A minibinder for porphobilinogen deaminase

The surface covered by this binder was a patch of loops and short stretches of helix on porphobilinogen deaminase from Porphyromonadaceae. One part offered two prolines, a cysteine and several small residues. Beside it, a helix bearing a histidine ran out into a loop, and acidic side chains lay nearby. The binder, an 82-residue miniprotein, met the patch with its third and fourth helices.

Target sequence: MTHRTLILGSRGSQLALRQSELVREALLSAHPDLLIEIKIIKTKGDKLQHLALDASGDKGLFTGELEASLRRGEIDLAVHSLKDLPVDPAEGTCLAAYLPRAVTHDTLIGPCPLESLPEGAVVGTSSKRRAYQIALHYPHLRTEPIRGNVETRIGKVHSGLFDATLLAEAGLSRLGMDELERYPIKEAVIVPAPGQAAIAVQTRIDDTELHSLLESIHDAKTEREVTIERSLLKRLGGGCALPLGCVCHITDDQAELRVFYASSSGEKHYKAKHTVPLSEIDRLLDHLTDELRSITTA

Starting binder sequence: MSEIEEIARRFSPRAPRRLFRRYAEELAEEGASASEAARRLYRLYSAFYRLLRRRGLDGLWRALRRLQREAVARYRRLRRRR

Predicted starting complex, target first:
Amino acid sequence: MTHRTLILGSRGSQLALRQSELVREALLSAHPDLLIEIKIIKTKGDKLQHLALDASGDKGLFTGELEASLRRGEIDLAVHSLKDLPVDPAEGTCLAAYLPRAVTHDTLIGPCPLESLPEGAVVGTSSKRRAYQIALHYPHLRTEPIRGNVETRIGKVHSGLFDATLLAEAGLSRLGMDELERYPIKEAVIVPAPGQAAIAVQTRIDDTELHSLLESIHDAKTEREVTIERSLLKRLGGGCALPLGCVCHITDDQAELRVFYASSSGEKHYKAKHTVPLSEIDRLLDHLTDELRSITTA
Amino acid sequence: MSEIEEIARRFSPRAPRRLFRRYAEELAEEGASASEAARRLYRLYSAFYRLLRRRGLDGLWRALRRLQREAVARYRRLRRRR
Repeated sequence: MTHRTLILGSRGSQLALRQSELVREALLSAHPDLLIEIKIIKTKGDKLQHLALDASGDKGLFTGELEASLRRGEIDLAVHSLKDLPVDPAEGTCLAAYLPRAVTHDTLIGPCPLESLPEGAVVGTSSKRRAYQIALHYPHLRTEPIRGNVETRIGKVHSGLFDATLLAEAGLSRLGMDELERYPIKEAVIVPAPGQAAIAVQTRIDDTELHSLLESIHDAKTEREVTIERSLLKRLGGGCALPLGCVCHITDDQAELRVFYASSSGEKHYKAKHTVPLSEIDRLLDHLTDELRSITTA
Repeated sequence: MSEIEEIARRFSPRAPRRLFRRYAEELAEEGASASEAARRLYRLYSAFYRLLRRRGLDGLWRALRRLQREAVARYRRLRRRR
């Protein structure tokens, strides 16, 4: 077999590089003869990290240059945290594989569990999904925007700029931060972002040789769960600033779906858990779409 | 019984201030990096906070947090002076 050198495009953050290494390692374990080079691609989000990302409202700040490099043929695969990727891949590309999903919950970096934080404590978050759910359950807490990668946010709590912050547990686990003091947050309290904890591999549509290789690392359960979650996001318009939590857990033929959604101001919200047979999932998604759109337009 | 537990058992505002100050000085003398020093001073804060909470004294958390911030600032000043 003729072995081409695969170019894996990655962001430069420590988390992004770790996730790219996981994909590379998985491919090499299944195909020891592959040659894979990691190429760091500088993104608009990397260049604008000192600005508030929620003010820009553009999730594509972190993925657009990776997708452009992929379309130009400068890289062969791009590795993403799926929650950061727009619901529609760039034209001419597809999501060819998903690694086995990590734990999906958020976690608190702070001195105690979220429910035990004292009145007036400042929780750093720039996510309306997180902020509105904190306000719903713990109105005695304050939230304020926080910027930076995982390491920067932890440092801001440790140095005293914020009393606590939230991160996805999967990111901390992948970075090997086993000794970092943190407290898991129940999904019933803060419903995770669609696609949270999933690593997705994006390729050009026509790269059938690479698609065949990627079958060896692909996790079908992860694909099903996140496809349901992202279908709801897409039905709502796919907007990057939507305060939407949506997590699906599939056991046997049953789907458990937790949903949180709020109006832009946060004054109206929907929050519920549904358990339905997989055969009924599209009917549930149709019903939810109608109900959630009424919150958006009311 | 650790020094932190003894201070919390006898709680006095001056004792935690002295401990935070001592830790900041030790971290600067050790040549600890800024991120490591912030992390270790934060762990001291979080340990005190948990002990205060167990005693129903968690309302003092702002004062404790202020001491921790002062310790971080002290470490930074000491590192700049060398």

All structures and binding outcomes here were predicted from models of the interface, and none was measured. At each step a script made one change to the working design, meaning the best design found up to that point. Throughout, residues numbered above 100 belong to the target and the others to the binder.

The first step was Ala73Glu, in the binder's fourth helix, where the alanine had no lasting contact with the target. Predicted binding after the change was about the same. The glutamate found no partner either, so the added charge probably lay outside the interface. The starting sequence remained the working design.

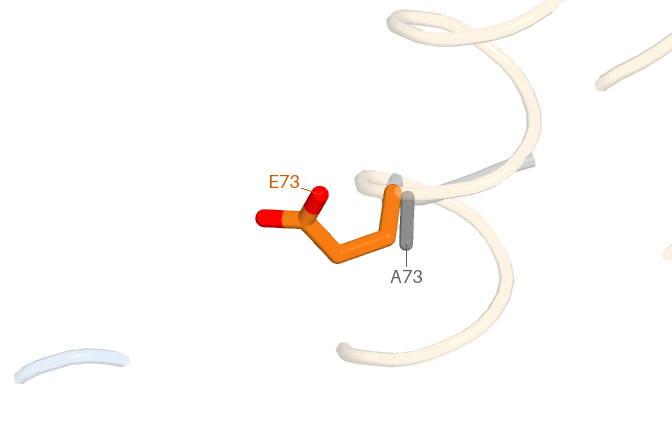
Ala73Glu, with the old side chain in gray and the new in orange; target residues, blue in these close-ups, are too distant to be drawn here. In every panel, a dashed line is a polar contact in that particular model; the text goes by what most predictions agree on, which may be fewer bonds.

Step two was Arg65His, also in the fourth helix. The arginine formed hydrogen bonds to the backbone of target Val157 and Phe162 and a salt bridge with Asp163. Histidine in its place was expected to lower affinity sharply. It made only a hydrogen bond to Asp163. Being shorter and mostly uncharged, it presumably could not serve the backbone and the acid together as arginine's broad guanidinium group had. Arg65 was kept.

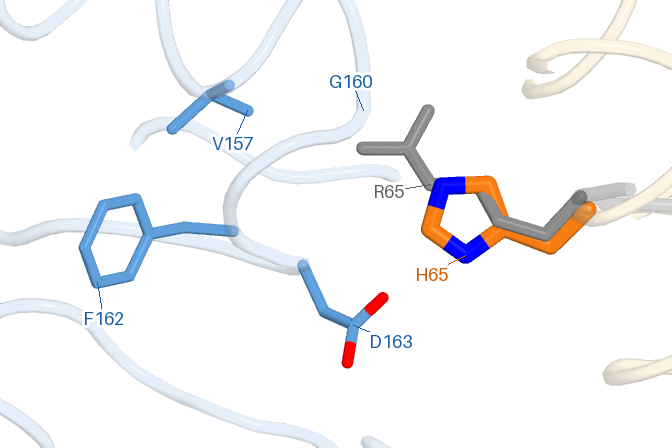
Arg65His with target Val157, Gly160, Phe162 and Asp163.

Step three, Trp61Val, replaced a fourth-helix tryptophan that rested against target Pro118, Gly120, Ala121 and Asp163. What this did was greatly reduce predicted binding. Valine held no consistent contact, and binder Tyr49 also lost its hydrogen bond to the backbone of target Ser116. A surface of proline, glycine and alanine has little that projects toward a partner, so it probably took a large, flat ring to reach and cover it. The tryptophan stayed.

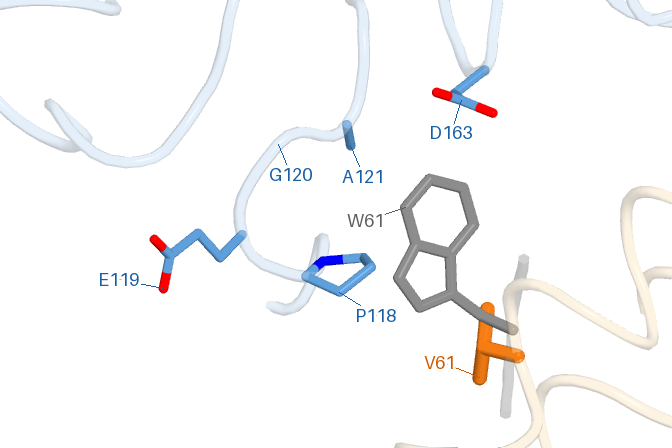
Trp61Val with target Pro118, Glu119, Gly120, Ala121 and Asp163.

Step four was Asp58Ile, in the binder loop between the third and fourth helices, where the aspartate made no regular contact with the target. Taken on its own, the change appeared to favor binding in the model. Isoleucine did not engage the target either, and the hydrogen bond from binder Tyr49 to the Ser116 backbone disappeared, so the contacts did not explain the gain. One possibility is that the altered loop positioned the two helices better. Ile58 entered the working design.

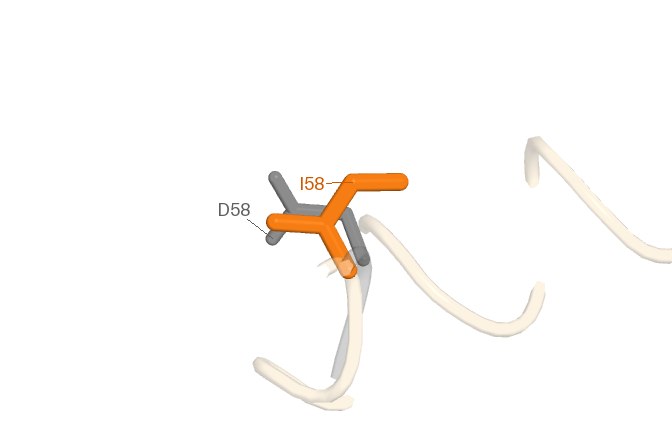
Asp58Ile, with no target residue near enough to be drawn.

Step five, Tyr42Trp, fell in the third helix. The tyrosine lay against target Gly110, Val157 and His158 and formed a hydrogen bond to the Gly110 backbone. Computed binding afterward was essentially unchanged. Tryptophan lacked the hydrogen bond but covered the same residues and Pro111 as well, while binder Val72 came to touch target Ser159. The extra packing may have offset the lost bond. The working design retained Tyr42.

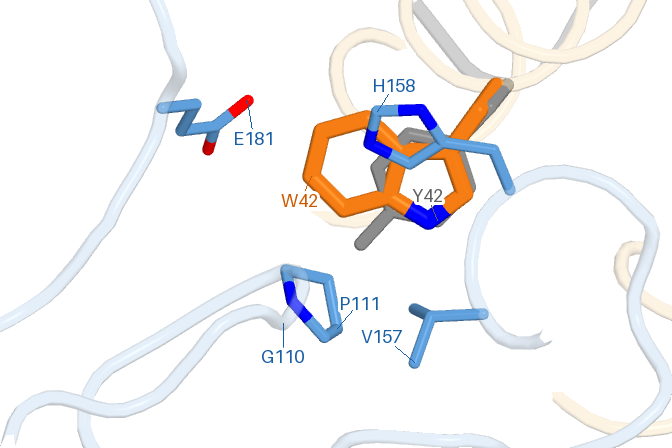
Tyr42Trp with target Gly110, Pro111, Val157, His158 and Glu181.

Step six was Tyr49Phe, farther along the third helix, where the tyrosine sat against target Pro111, Cys112 and Pro118. This change was expected to raise affinity for the target. Phenylalanine preserved the packing on all of these residues. The tyrosine had already lost its hydrogen bond to Ser116 in step four, so removing its hydroxyl may have spared the cost of holding an unpaired polar group beside a nonpolar surface. Phe49 joined Ile58 in the working design.

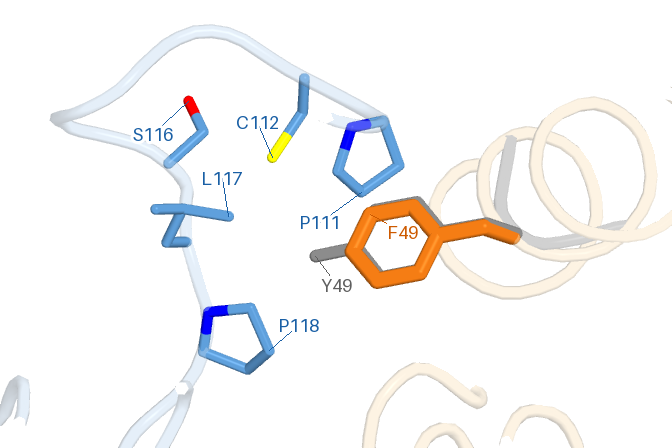
Tyr49Phe with target Pro111, Cys112, Ser116, Leu117 and Pro118.

Step seven, Ala38Lys, replaced a third-helix alanine that touched target His158 and Ser159. Its effect was to cut modeled binding severely. Lysine still touched both residues, and binder Arg62 even gained a hydrogen bond to the backbone of target Gly120, so the contacts alone gave no reason for the loss. A long, charged side chain may have been hard to accommodate where a methyl group had been enough to reach the target. Ala38 was kept.

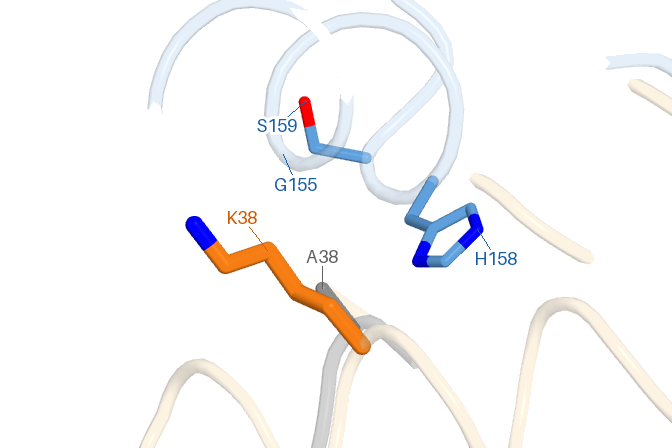
Ala38Lys with target Gly155, His158 and Ser159.

Step eight was Arg76Thr, toward the end of the fourth helix, where the arginine only grazed target Ser159. By itself, the change appeared neutral for predicted binding. Threonine had no persistent contact with the target, which suggested that the glancing one had contributed little. The working design was left as it was.

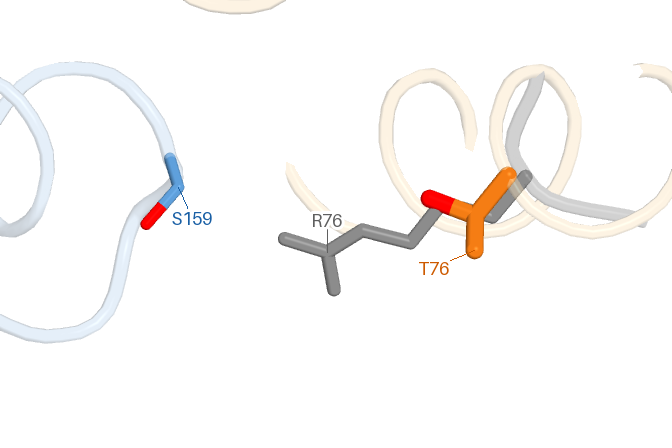
Arg76Thr with target Ser159.

Step nine was Arg69Tyr, in the fourth helix. At the start this arginine had simply rested on target Gly160, but in the working design it also formed a hydrogen bond to that residue's backbone and a salt bridge with Asp163. Binding after the change was predicted to be much weaker. Tyrosine still lay against Gly160 but made neither polar interaction, so packing alone was apparently no substitute for a charged hydrogen-bond donor. Arg69 stayed.

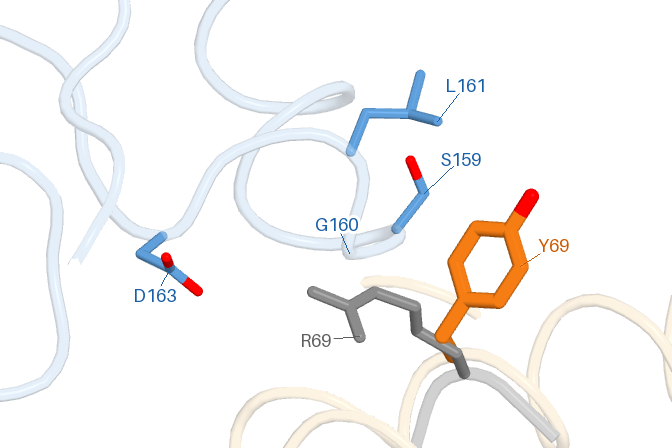
Arg69Tyr with target Ser159, Gly160, Leu161 and Asp163.

Step ten, Arg76His, returned to the arginine that brushed target Ser159. Histidine at this position was expected to leave affinity about where it was. Like threonine, it settled into no contact with the target, supporting the view that position 76 lay at the fringe of the interface. The change was not carried forward.

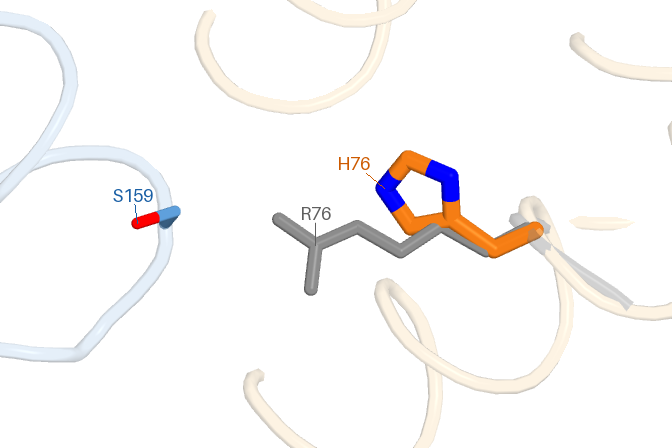
Arg76His with target Ser159.

Step eleven was Arg39Glu, which reversed the charge of a third-helix residue lying against target His158. In effect, it left computed binding as it was. Glutamate leaned on the histidine just as arginine had, so this contact probably depended on the carbon stem of the side chain more than on the charge at its tip. The working design kept Arg39.

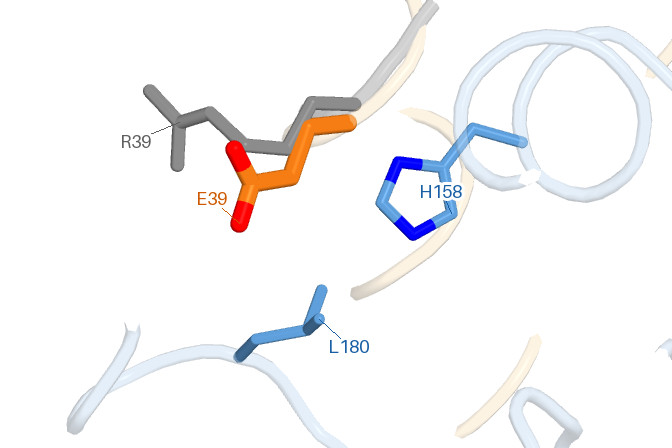
Arg39Glu with target His158 and Leu180.

Step twelve, Arg65Asn, again replaced the arginine that linked the backbone of target Val157 and Phe162 with the side chain of Asp163. Considered alone, it appeared to disfavor binding strongly in the model. Asparagine came only into faint contact with Gly160 and Asp163. Its amide can donate hydrogen bonds, but like histidine it probably lacked the reach and positive charge for this site. Arg65 was again retained.

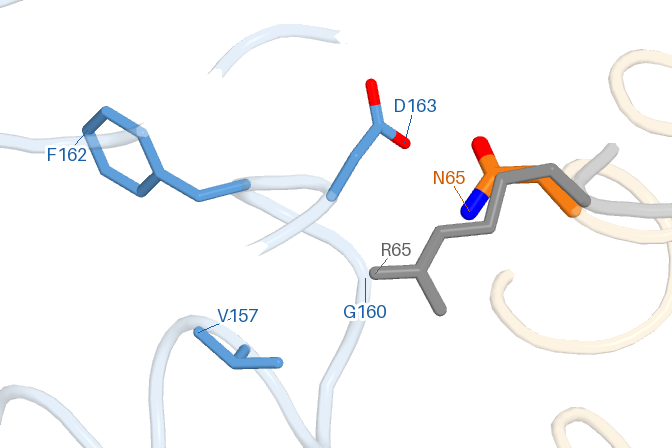
Arg65Asn with target Val157, Gly160, Phe162 and Asp163.

Step thirteen was Arg69Asn, the same exchange one helical turn away, at the arginine that engaged target Gly160 and Asp163. Predicted binding after this change was weaker. Asparagine merely skimmed Ser159 and Gly160, while binder Arg53 gained a hydrogen bond to target Ser116. Both replacements at position 69 gave up the salt bridge and the backbone hydrogen bond, the likely common cause of their losses. The penalty was smaller than with tyrosine, perhaps because asparagine was easier to accommodate or because the Arg53 bond compensated. The change was discarded.

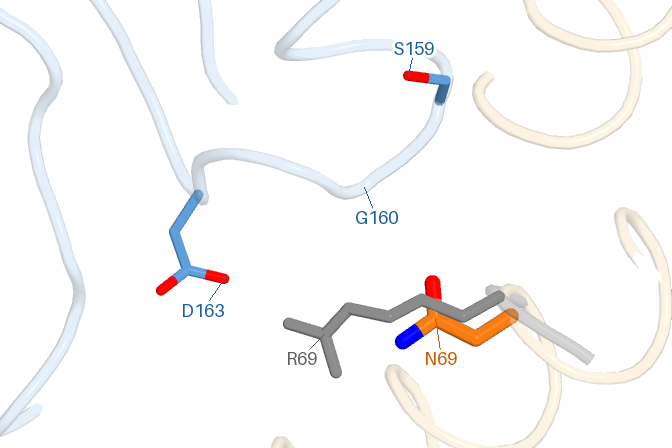
Arg69Asn with target Ser159, Gly160 and Asp163.

Step fourteen, Gln68Glu, altered a fourth-helix glutamine that formed a hydrogen bond to the backbone of target His158. The change was expected to lower affinity by a wide margin. Glutamate lost that bond and scarcely reached His158 and Ser159, and a new hydrogen bond from binder Arg62 to the Gly120 backbone did not make up the difference. The two side chains are nearly alike in shape, but an amide can donate a hydrogen bond and a carboxylate cannot. Backbone carbonyls at the end of the target helix would probably also have repelled the negative charge. Gln68 stayed.

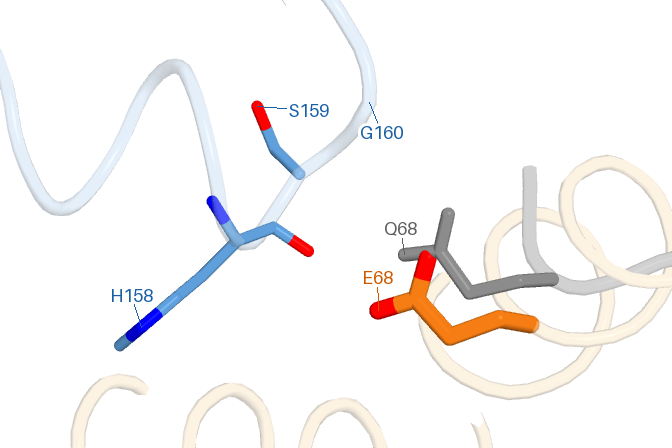
Gln68Glu with target His158, Ser159 and Gly160.

Step fifteen was Arg39Lys, at the arginine resting on target His158. What it did, essentially, was leave predicted binding unaltered. Lysine made the same contact as arginine and glutamate, reinforcing the inference that the end group mattered little here. The working design did not change.

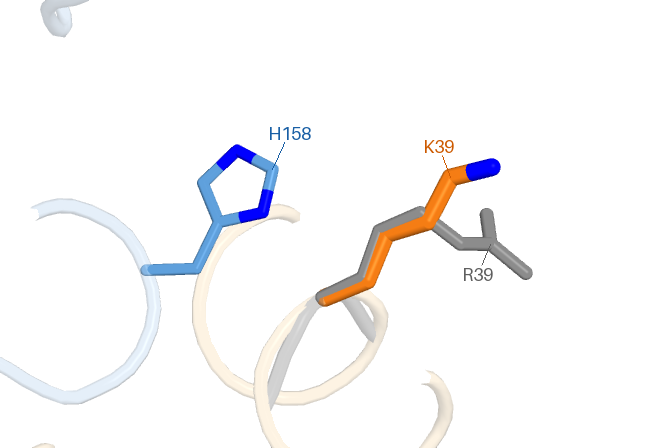
Arg39Lys with target His158.

Step sixteen, Phe49Met, put a flexible nonpolar chain in place of the ring that covered target Pro111, Cys112 and Pro118. On its own, this appeared to disfavor modeled binding. Methionine touched only Pro111. Binder Arg53 gained a contact with Cys112, but Arg39 parted from His158, Ser46 no longer lay against Pro111, and Arg65 lost its hydrogen bond to the Val157 backbone. The ring had probably both spanned the prolines and helped seat the rest of the interface. Phe49 was kept.

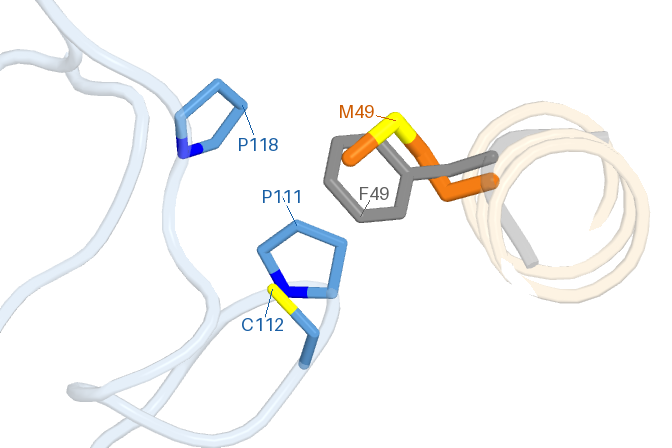
Phe49Met with target Pro111, Cys112 and Pro118.

The best design overall carried Asp58Ile and Tyr49Phe. It was predicted to bind far better than the starting design, and its interface was modeled with confidence.

Final binder sequence: MSEIEEIARRFSPRAPRRLFRRYAEELAEEGASASEAARRLYRLYSAFFRLLRRRGLIGLWRALRRLQREAVARYRRLRRRR

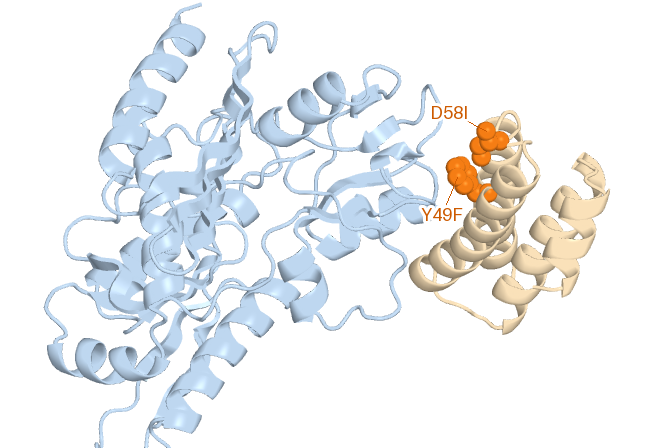
The whole final complex, with the target in pale blue, the binder in pale orange and the changed side chains, Ile58 and Phe49, as orange spheres.

The predictions favored a binder that met the target's proline-bearing surface with aromatic rings: phenylalanine at position 49 across Pro111, Cys112 and Pro118, and tryptophan at 61 over Pro118 and Ala121. Tyrosine and tryptophan served about equally at 42. Around the end of the target helix, they favored long hydrogen-bond donors, with arginines at 65 and 69 reaching both the backbone and Asp163, and glutamine at 68 bonding to the His158 backbone. They also preferred alanine to lysine at 38 and, for reasons the contacts did not reveal, isoleucine to aspartate at 58. Binder Ser46 and Arg50 paired with target Glu181, but their importance went untested.

Positions 39, 73 and 76 tolerated the changes tried there. What the predictions argued against was replacing the rings at 49 and 61 with nonaromatic side chains, exchanging the arginines at 65 and 69 for neutral residues, placing an acid at 68, or putting a long, charged side chain at 38.